# Antibody recognition of ribosomal protein L30

The target is L30, a small protein of the bacterial 50S ribosomal subunit. The site considered here combines a helical surface, bearing both arginines and hydrophobic side chains, with a neighboring strand whose backbone is open to hydrogen bonding.

Target sequence: MAEKTIRVRQTRSAIGQTKRQKDTLRALGLGRIGNSADHRADASTLGMLRAVAHLIQIEPQGAKG

The binder is an antibody Fv, with this starting sequence: VH: QVQLVQSGAEVKKPGASVKVSCKASGYTFTKSEMNWMRQAPGQGLEWMGWIIINSRFPTYADKFQGRVTFTLDTSISTAYMELSRLRSDDTAVYYCARVNRRIEAVDYWGQGTLVTVSS VL: DVVMTQSPLSLPVTLGQPASISCRSSQSVLRGKDDNLLHWYLQKPGQSPQLLIYLGSNRASGVPDRFSGSGSGTDFTLKISRVEAEDVGVYYCMQDLLVPVTFGQGTKLEIK

Computed backbone of the complex, before any changes:
């Protein structure tokens, strides 16, 4: 079963966040408010989204079907 | 201070659905995620999924995909888990549990909701 | 899926003596260089689970210092230096680095 693609957008500044949170944003292709990136919703990506959930918005896009 | 208060025990027949509520207090509901776990009688813990609340973005364990739905009413700081097409092996205590972002761990669990599925 | 294997599954202990519980994961739960997303919970009889140790080795608020966690990667240990009557229950390790989140089978600690 193919994993769906999700879009994430950074909505809060990384200023004042931990190095690990900043590194996680970078790994997601983010860094500044307004940046967005598309990702497969695989096991490691879902963990990264949790780690910075307070700084991002995940587009409410379900898989088809 | 942190409290997760779940709805009461339910008895259901096979094929029915159940919706368990989890009302949060003592922290900022939208800055966390809500996990759902279950525990069959005499058995270990099983993760069902989580919902990232500010994005209303659920992730379900594959075993439950297609049968479980997580929803929210943020105006009353409440999370819901609905499990459909119940069968006898869905008999379990269902827990909601929040993540503490400072420590990056589930740190507080609701009291549990027993769901019994019998014919 | 990451399989979490606890040993022993049954742990009878004399009051006041030490106890040790092993948890092994089928895949590393280490994030980066330092962060083991491995946590320990105690479920006392008739209660919800409670957090004891987070991120491998950190005691949660209110947890006595007789509890300690150690290990990294795939191999983790929970130790209780002197078991008390209130320590009775089932101990679980849990990883949340990789979806799905998975638990060990549980270790039932009893006073003998």
């Amino acid at each position: 079963m193919a994993e769906k693609t999700i879009r994430v957008r950074q909505t809060r500044s990384a200023i004042g966040q931990t190095k690990r949170q900043k590194d996680t944003l970078r790994a997601l292709g983010l860094g500044r408010i307004g940046n967005s990136a598309d990702h497969r919703a695989d096991a490691s990506t879902l963990g990264m989204l949790r780690a910075v959930a307070h700084l991002i918005q995940i587009e409410p896009q379900g898989a088809k079907g | 201070q942190v409290q997760l208060v779940q709805s009461g025990a339910e008895v259901k027949k096979p094929g029915a659905s159940v919706k368990v509520s989890c009302k949060a207090s003592g922290y900022t509901f939208t800055k966390s995620e809500m996990n759902w776990m279950r525990q069959a009688p005499g058995q270990g813990l099983e993760w069902m999924g989580w919902i990232i609340i500010n994005s209303r973005f659920p992730t379900y364990a594959d075993k439950f995909q297609g049968r479980v739905t997580f929803t929210l009413d943020t105006s009353i700081s409440t999370a819901y888990m609905e499990l459909s097409r119940l069968r006898s092996d869905d008999t379990a205590v269902y827990y909601c549990a929040r993540v503490n972002r400072r420590i990056e761990a589930v740190d507080y669990w609701g009291q549990g909701t027993l769901v019994t599925v019998s014919s | 899926d990451v399989v979490m294997t606890q040993s022993p599954l049954s742990l009878p202990v004399t009051l006041g003596q030490p106890a040790s519980i092993s948890c092994r994961s089928s895949q590393s739960v280490l994030r980066g260089k330092d962060d083991n997303l491995l946590h320990w919970y105690l479920q006392k009889p008739g209660q919800s689970p409670q957090l004891l140790i987070y991120l491998g080795s950190n005691r949660a608020s209110g947890v006595p210092d007789r509890f300690s966690g150690s290990g990294s990667g795939t191999d983790f240990t929970l130790k209780i230096s002197r078991v008390e009557a209130e320590d009775v229950g089932v101990y679980y390790c849990m990883q949340d680095l990789l979806v799905p989140v998975t638990f060990g089978q549980g270790t039932k600690l009893e006073i003998k």

The prefixes H: and L: mark the binder's heavy and light chains, and residues without a prefix belong to the target. Numbering runs sequentially along each chain and follows no antibody convention. All structures and effects on binding come from computation, with nothing measured at the bench.

At the start, CDR-H2 lies against L46, L49, A53 and the strand around I58. H:E33 and L:D96 form salt bridges with R50, while H:E104 and L:D35 do so with R20. Each round alters the template, meaning the best design so far, and is judged against it.

## Round 1: H:W50->E and H:F57->W

Two aromatic residues of CDR-H2 change together. H:W50 rests against L46 and R50, and H:F57 against I6, L46 and I58.

The pair is predicted to be severely damaging, and the template stands. No reliable bound arrangement emerges. Glutamate may be costly to bury beside L46, or tryptophan too large for the phenylalanine's patch, but the two effects cannot be separated.

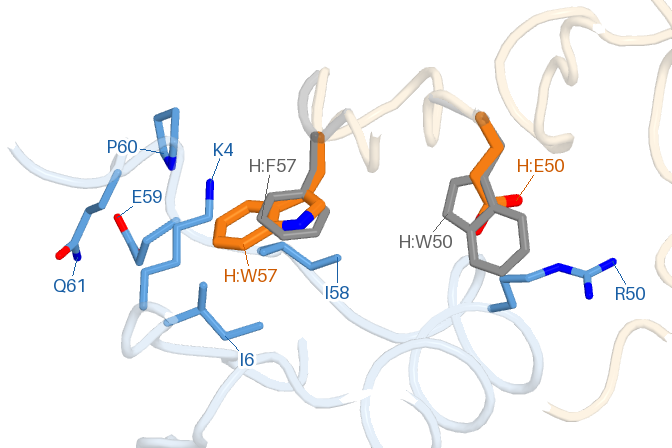
H:W50->E and H:F57->W are overlaid on the template's pose near I6, R50 and I58, with old side chains gray, new ones orange and target residues blue. Throughout, dashed lines are the polar contacts of just the one model drawn; the text goes by what most predictions agree on, which may be fewer bonds.

## Round 2: H:K31->L and H:R101->M

H:K31 in CDR-H1 has no lasting contact with the target, and H:R101 in CDR-H3 only grazes R50.

Replacing them is computed to be favorable, and both changes enter the template. H:L31 leans on R12, while H:M101 meets H54 and hydrogen bonds to Q21 through its own backbone. Removing positive charge near an arginine-rich surface may help, as may the added packing, though neither change can be credited alone.

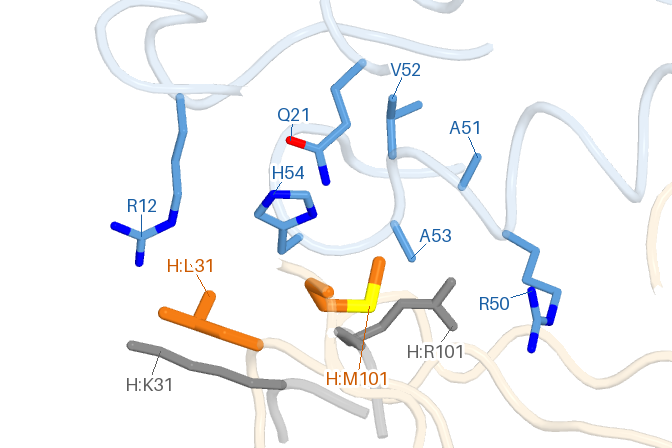
H:K31->L and H:R101->M are shown with R12, Q21, R50 and H54.

## Round 3: L:D35->S and L:V99->E

In the template, L:D35 of CDR-L1 lies against R20, and L:V99 of CDR-L3 touches A43 and L46.

These changes are expected to reduce affinity sharply and are dropped. The variant cannot be placed on the target with confidence. Plausibly the negative charge is poorly relocated, leaving the neighborhood of an arginine for a nonpolar patch.

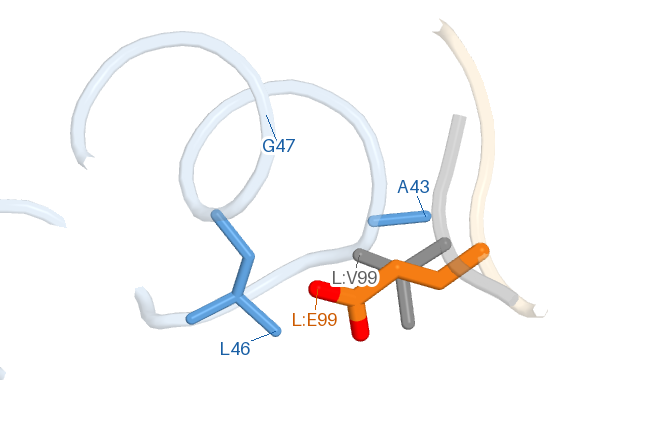
L:V99->E is superimposed on the template's pose beside A43, L46 and G47.

## Round 4: L:R31->W and L:V99->I

L:R31 in CDR-L1 holds its positive charge close to that of R20. L:V99 again starts in contact with A43 and L46.

The combination is predicted to be advantageous and becomes the template. L:W31 spreads over R20, D23 and T24, while L:I99 keeps the L46 contact and forms a backbone-to-backbone hydrogen bond with A43. Elsewhere, H:N35 bonds to R50 and H:E104 reaches T18, although H:I52 leaves L49. Relief of charge repulsion is a likely contributor, but the larger aliphatic side chain may also matter.

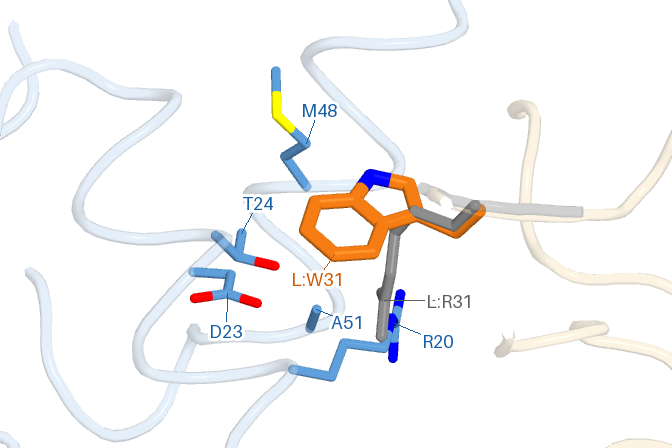
L:R31->W is shown with R20, D23 and T24.

## Round 5: H:S55->Q and L:D35->Y

H:S55 in CDR-H2 fits against Q57 and I58 and hydrogen bonds to the I58 backbone. L:D35 flanks R20.

The result is computed to be strongly unfavorable, so neither change is kept. Both new residues nevertheless find partners: H:Q55 bonds to Q57 and the backbones of I56 and I58, and L:Y35 to D23 and the R20 backbone. L:W31 also reaches M48. However, H:N54 loses its bonds to the A53 and I56 backbones, and H:L31 parts from R12. The larger side chains may be making their contacts at the expense of more valuable ones.

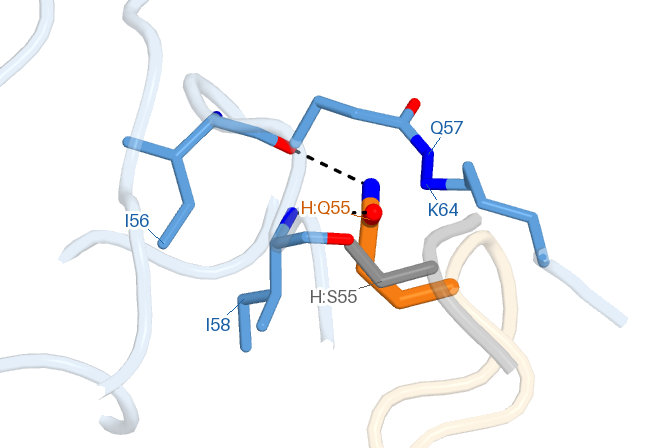
H:S55->Q appears alongside I56, Q57 and I58.

## Round 6: H:E33->G and H:S55->K

H:E33 in CDR-H1 lies along R50 and forms a salt bridge with it, while H:S55 holds the I58 backbone.

A large loss of affinity is expected, and the template is unchanged. Glycine makes no persistent contact. H:K55 touches Q57 and bonds to the I56 backbone, while H:N54 loses its hydrogen bonds to A53, I56 and Q57. As in the previous round, a long replacement for H:S55 seems to disturb its neighbor, though the missing contact with R50 could share the blame.

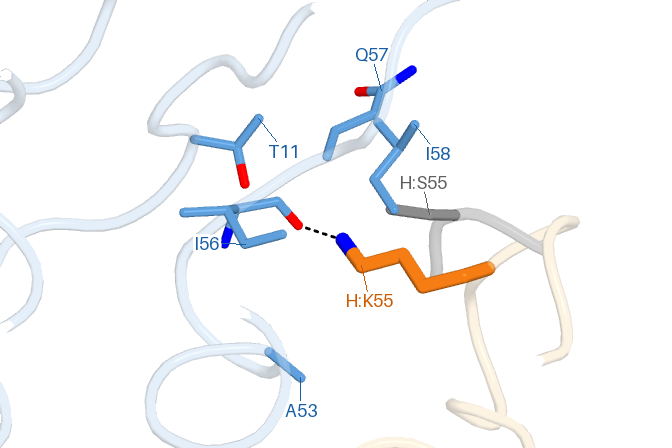
H:S55->K is shown with A53, I56, Q57 and I58.

## Round 7: H:E33->V

Here H:E33 changes alone, its packing and charge pairing with R50 put in question by a short, branched, nonpolar side chain.

The change is predicted to be highly advantageous and is carried forward. H:V33 still presses against R50, without a salt bridge. H:I52 regains L49, whereas H:N35 releases R50 and L:L98 leaves A43 and S44. A reasonable inference is that the glutamate costs more to strip of water than its ion pair repays. Valine avoids that cost, and L:D96 remains available to balance the arginine's charge.

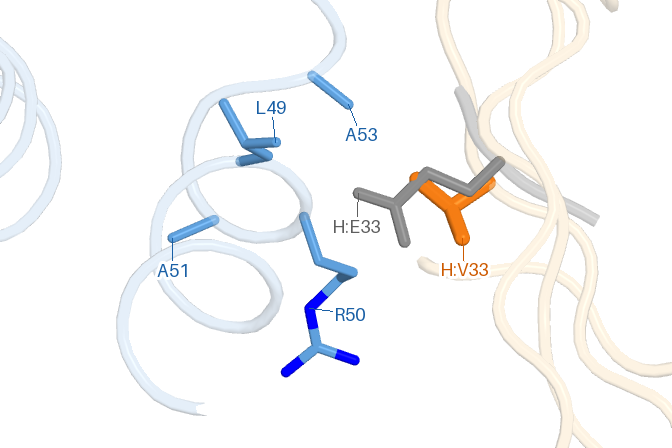
H:E33->V is shown among L49, R50, A51 and A53.

## Round 8: H:L31->W

H:L31, which rests on the loop residue R12, gives way to a much larger aromatic residue.

This is computed to be very unfavorable, and leucine stays. Tryptophan loses R12 and finds no other steady partner. Its ring may not fit where leucine does, but that local loss hardly explains so large an effect.

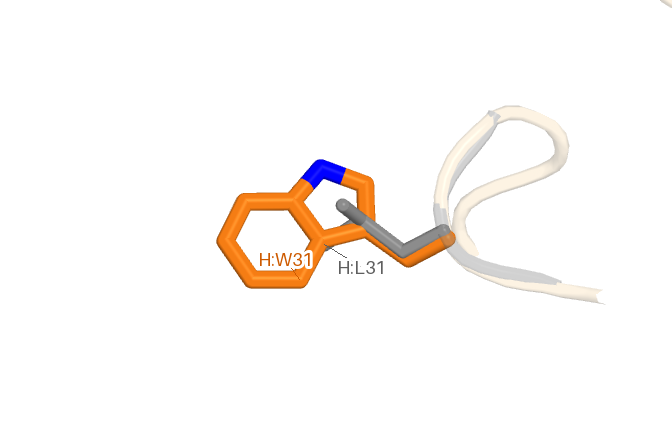
H:L31->W is shown with the template laid onto the variant's pose and no target residue close enough to draw.

## Round 9: L:L37->Y

L:L37 in CDR-L1 is among the side chains packed around R20.

Tyrosine here is expected to reduce affinity greatly and is not adopted. With no trustworthy model of the complex, its contacts are unknown. The longer, rigid ring probably crowds the space around the arginine.

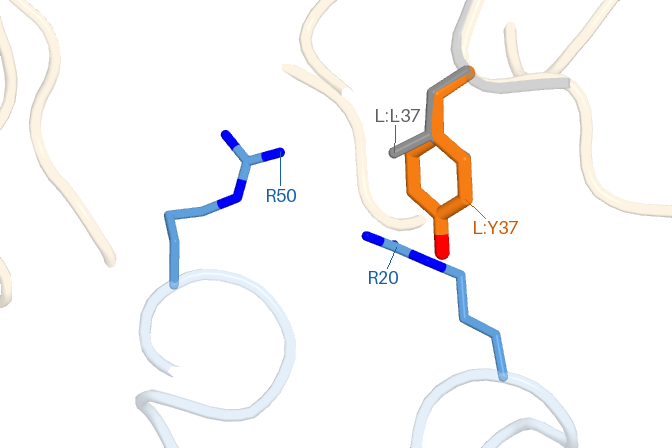
L:L37->Y is overlaid on the template's pose near R20 and R50.

## Round 10: H:W50->M and H:M101->K

H:W50 now covers G47 and R50. H:M101 lies against H54, with its backbone bonded to Q21.

The pair is predicted to be tolerated but brings no clear gain, so the template is retained. H:M50 keeps contact with R50, and H:K101 reproduces the methionine's interactions. H:V33 loses R50, while H:N35 recovers its bond to that residue and L:L98 returns to A43 and S44. Lysine's long aliphatic stem apparently stands in for methionine, which argues against charge removal at this position as the whole explanation of round 2.

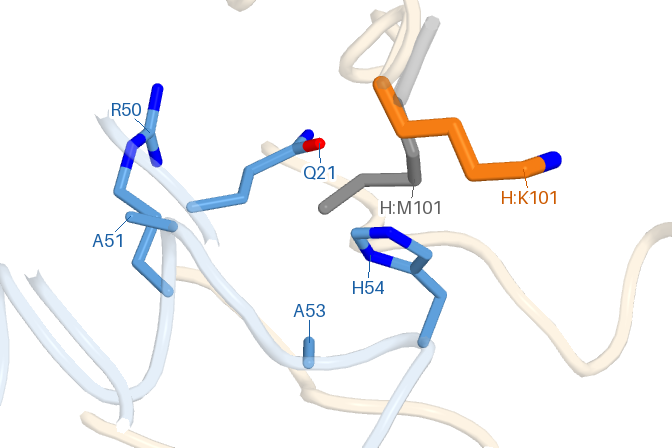
H:M101->K appears with Q21, R50 and H54.

## Round 11: H:N100->D

H:N100 sits in CDR-H3 and makes no sustained contact with L30.

The change is computed to be neutral and is left out. Aspartate likewise stays clear of the target, suggesting that added negative charge does little without a partner within reach.

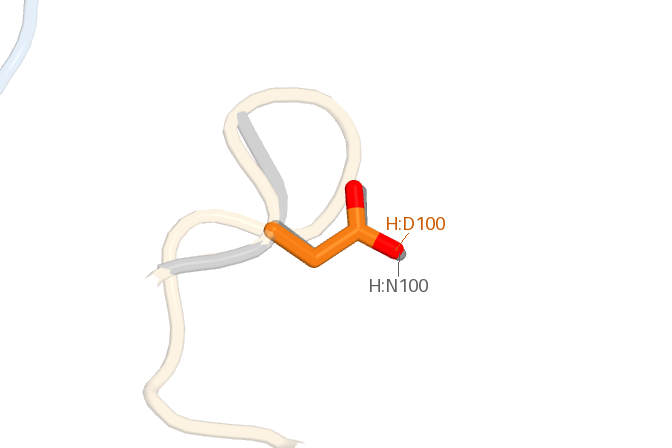
H:N100->D is shown with no target residue near enough to include.

## Round 12: H:L31->D and L:W31->P

Each of these residues leans on an arginine, H:L31 on R12 and L:W31 on R20.

Predicted affinity stays about level, and the template remains. H:D31 forms a salt bridge with R12, while L:P31 scarcely reaches R20. L:D34 takes over from L:D35 against R20 and pairs with K19, though it also approaches the like charge of D23. The new ion pairs may offset the lost packing.

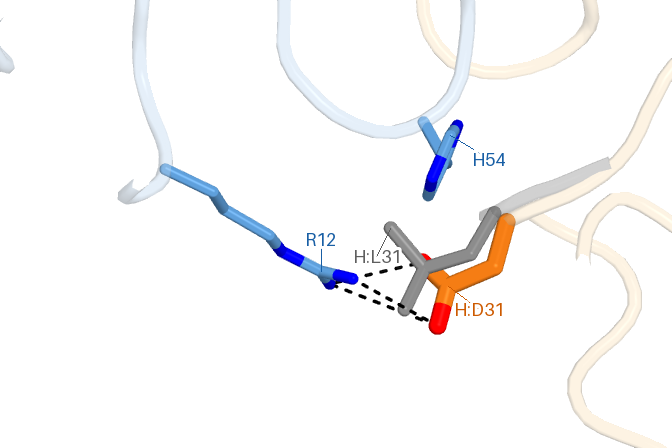
H:L31->D is shown beside R12 and H54.

## Round 13: H:S55->D and L:D35->N

H:S55 touches I58 and bonds to its backbone, and L:D35 sits against R20.

Together the changes are predicted to be seriously damaging and are discarded. No dependable binding geometry is found. Aspartate cannot donate a hydrogen bond as serine does, and asparagine removes a charge near R20, so either could be responsible.

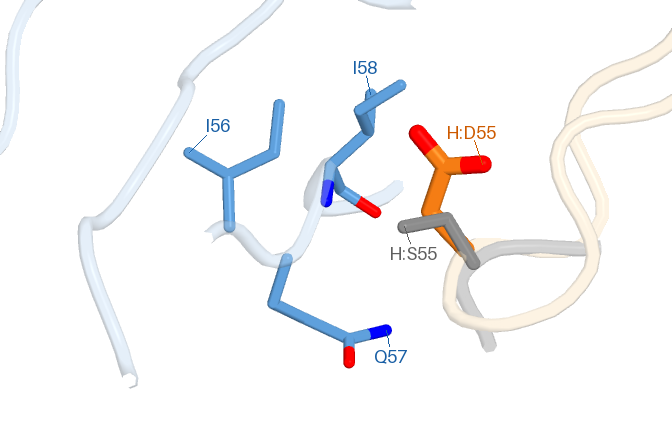
H:S55->D is placed on the template's pose next to I56, Q57 and I58.

## Round 14: H:L31->I and H:N54->S

H:L31 contacts R12. H:N54 in CDR-H2 hydrogen bonds to the backbones of A53 and I56, and its own backbone bonds to Q57.

Although chemically modest, the pair is computed to be highly unfavorable, leaving the template as it is. The bound position is uncertain. Serine may be too short to span the asparagine's partners, but a penalty from isoleucine's different branching cannot be excluded.

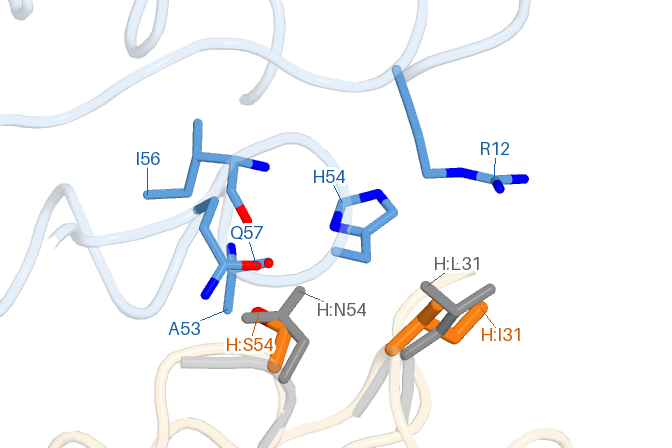
H:L31->I and H:N54->S are overlaid on the template's pose with R12, A53, I56 and Q57.

## Round 15: H:N54->D

The amide of H:N54, which bridges the A53 and I56 backbones, becomes a carboxylate of nearly the same shape.

Affinity is expected to fall steeply, and asparagine is kept. No convincing complex is obtained. The likely cause is the loss of a hydrogen bond donor, which would leave a negative charge facing backbone carbonyl oxygens.

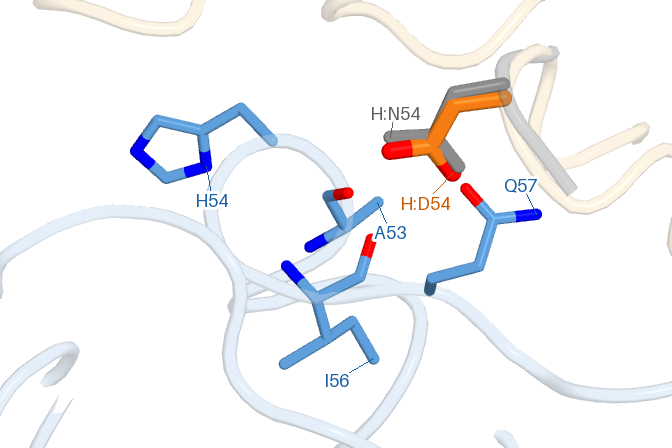
H:N54->D is superimposed on the template's pose near A53, H54, I56 and Q57.

## Round 16: H:V33->Q

H:V33, in contact with R50, is exchanged for a longer, polar but uncharged residue.

Glutamine is predicted to be very damaging, so valine remains. The variant has no well-defined placement on L30. Since valine outperforms both glutamate and glutamine, the position appears to prefer compact nonpolar packing to a long polar side chain, charged or not.

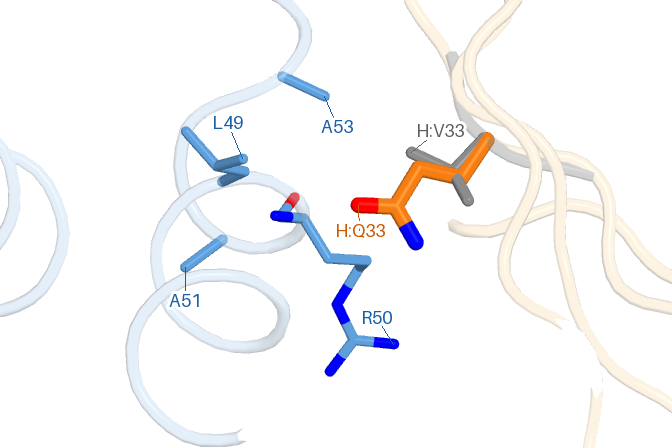
H:V33->Q is laid onto the template's pose among L49, R50, A51 and A53.

## The final design

The best design is the one from round 7, carrying H:K31->L, H:E33->V, H:R101->M, L:R31->W and L:V99->I. It is computed to be far more favorable than the start, and its interface is modelled with confidence.

Final sequence: VH: QVQLVQSGAEVKKPGASVKVSCKASGYTFTLSVMNWMRQAPGQGLEWMGWIIINSRFPTYADKFQGRVTFTLDTSISTAYMELSRLRSDDTAVYYCARVNMRIEAVDYWGQGTLVTVSS VL: DVVMTQSPLSLPVTLGQPASISCRSSQSVLWGKDDNLLHWYLQKPGQSPQLLIYLGSNRASGVPDRFSGSGSGTDFTLKISRVEAEDVGVYYCMQDLLIPVTFGQGTKLEIK

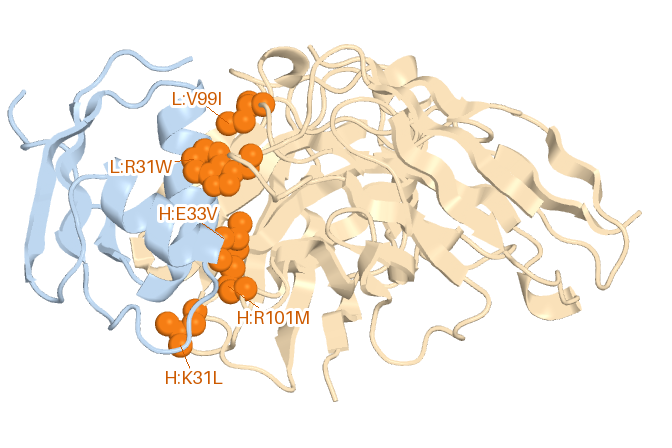
The final complex is shown with the target pale blue, the binder pale orange and the side chains that differ from the start as orange spheres.

## What L30 asks of a binder

Along the target's strand, the predictions favor short, neutral hydrogen bond donors. The case is clearest for H:N54, where aspartate alone is strongly disfavored. H:S55 also looks worth preserving, although its longer and charged replacements all come with a second change. Beside them, H:I52, H:F57 and L:I99 cover the hydrophobic surface formed by I6, L46, L49, A53 and I58.

Around the arginines, the predictions favor nonpolar packing combined with well-placed acids. R50 is flanked by H:V33, H:W50 and H:V99 and pairs with L:D96, and the compact H:V33 gives the clearest predicted gain. R20 lies against L:W31, L:D35 and L:L37 and pairs with H:E104. Every variant lacking L:D35 fares poorly, though none isolates its role.

There is some latitude in paired changes, with methionine tolerated for H:W50 alongside lysine for H:M101, and aspartate for H:L31 alongside proline for L:W31. The predictions argue against bulky aromatics in place of H:L31 or L:L37 and long polar residues in place of H:V33. More tentatively, they discourage acids against the L46 patch and positive charge beside R20.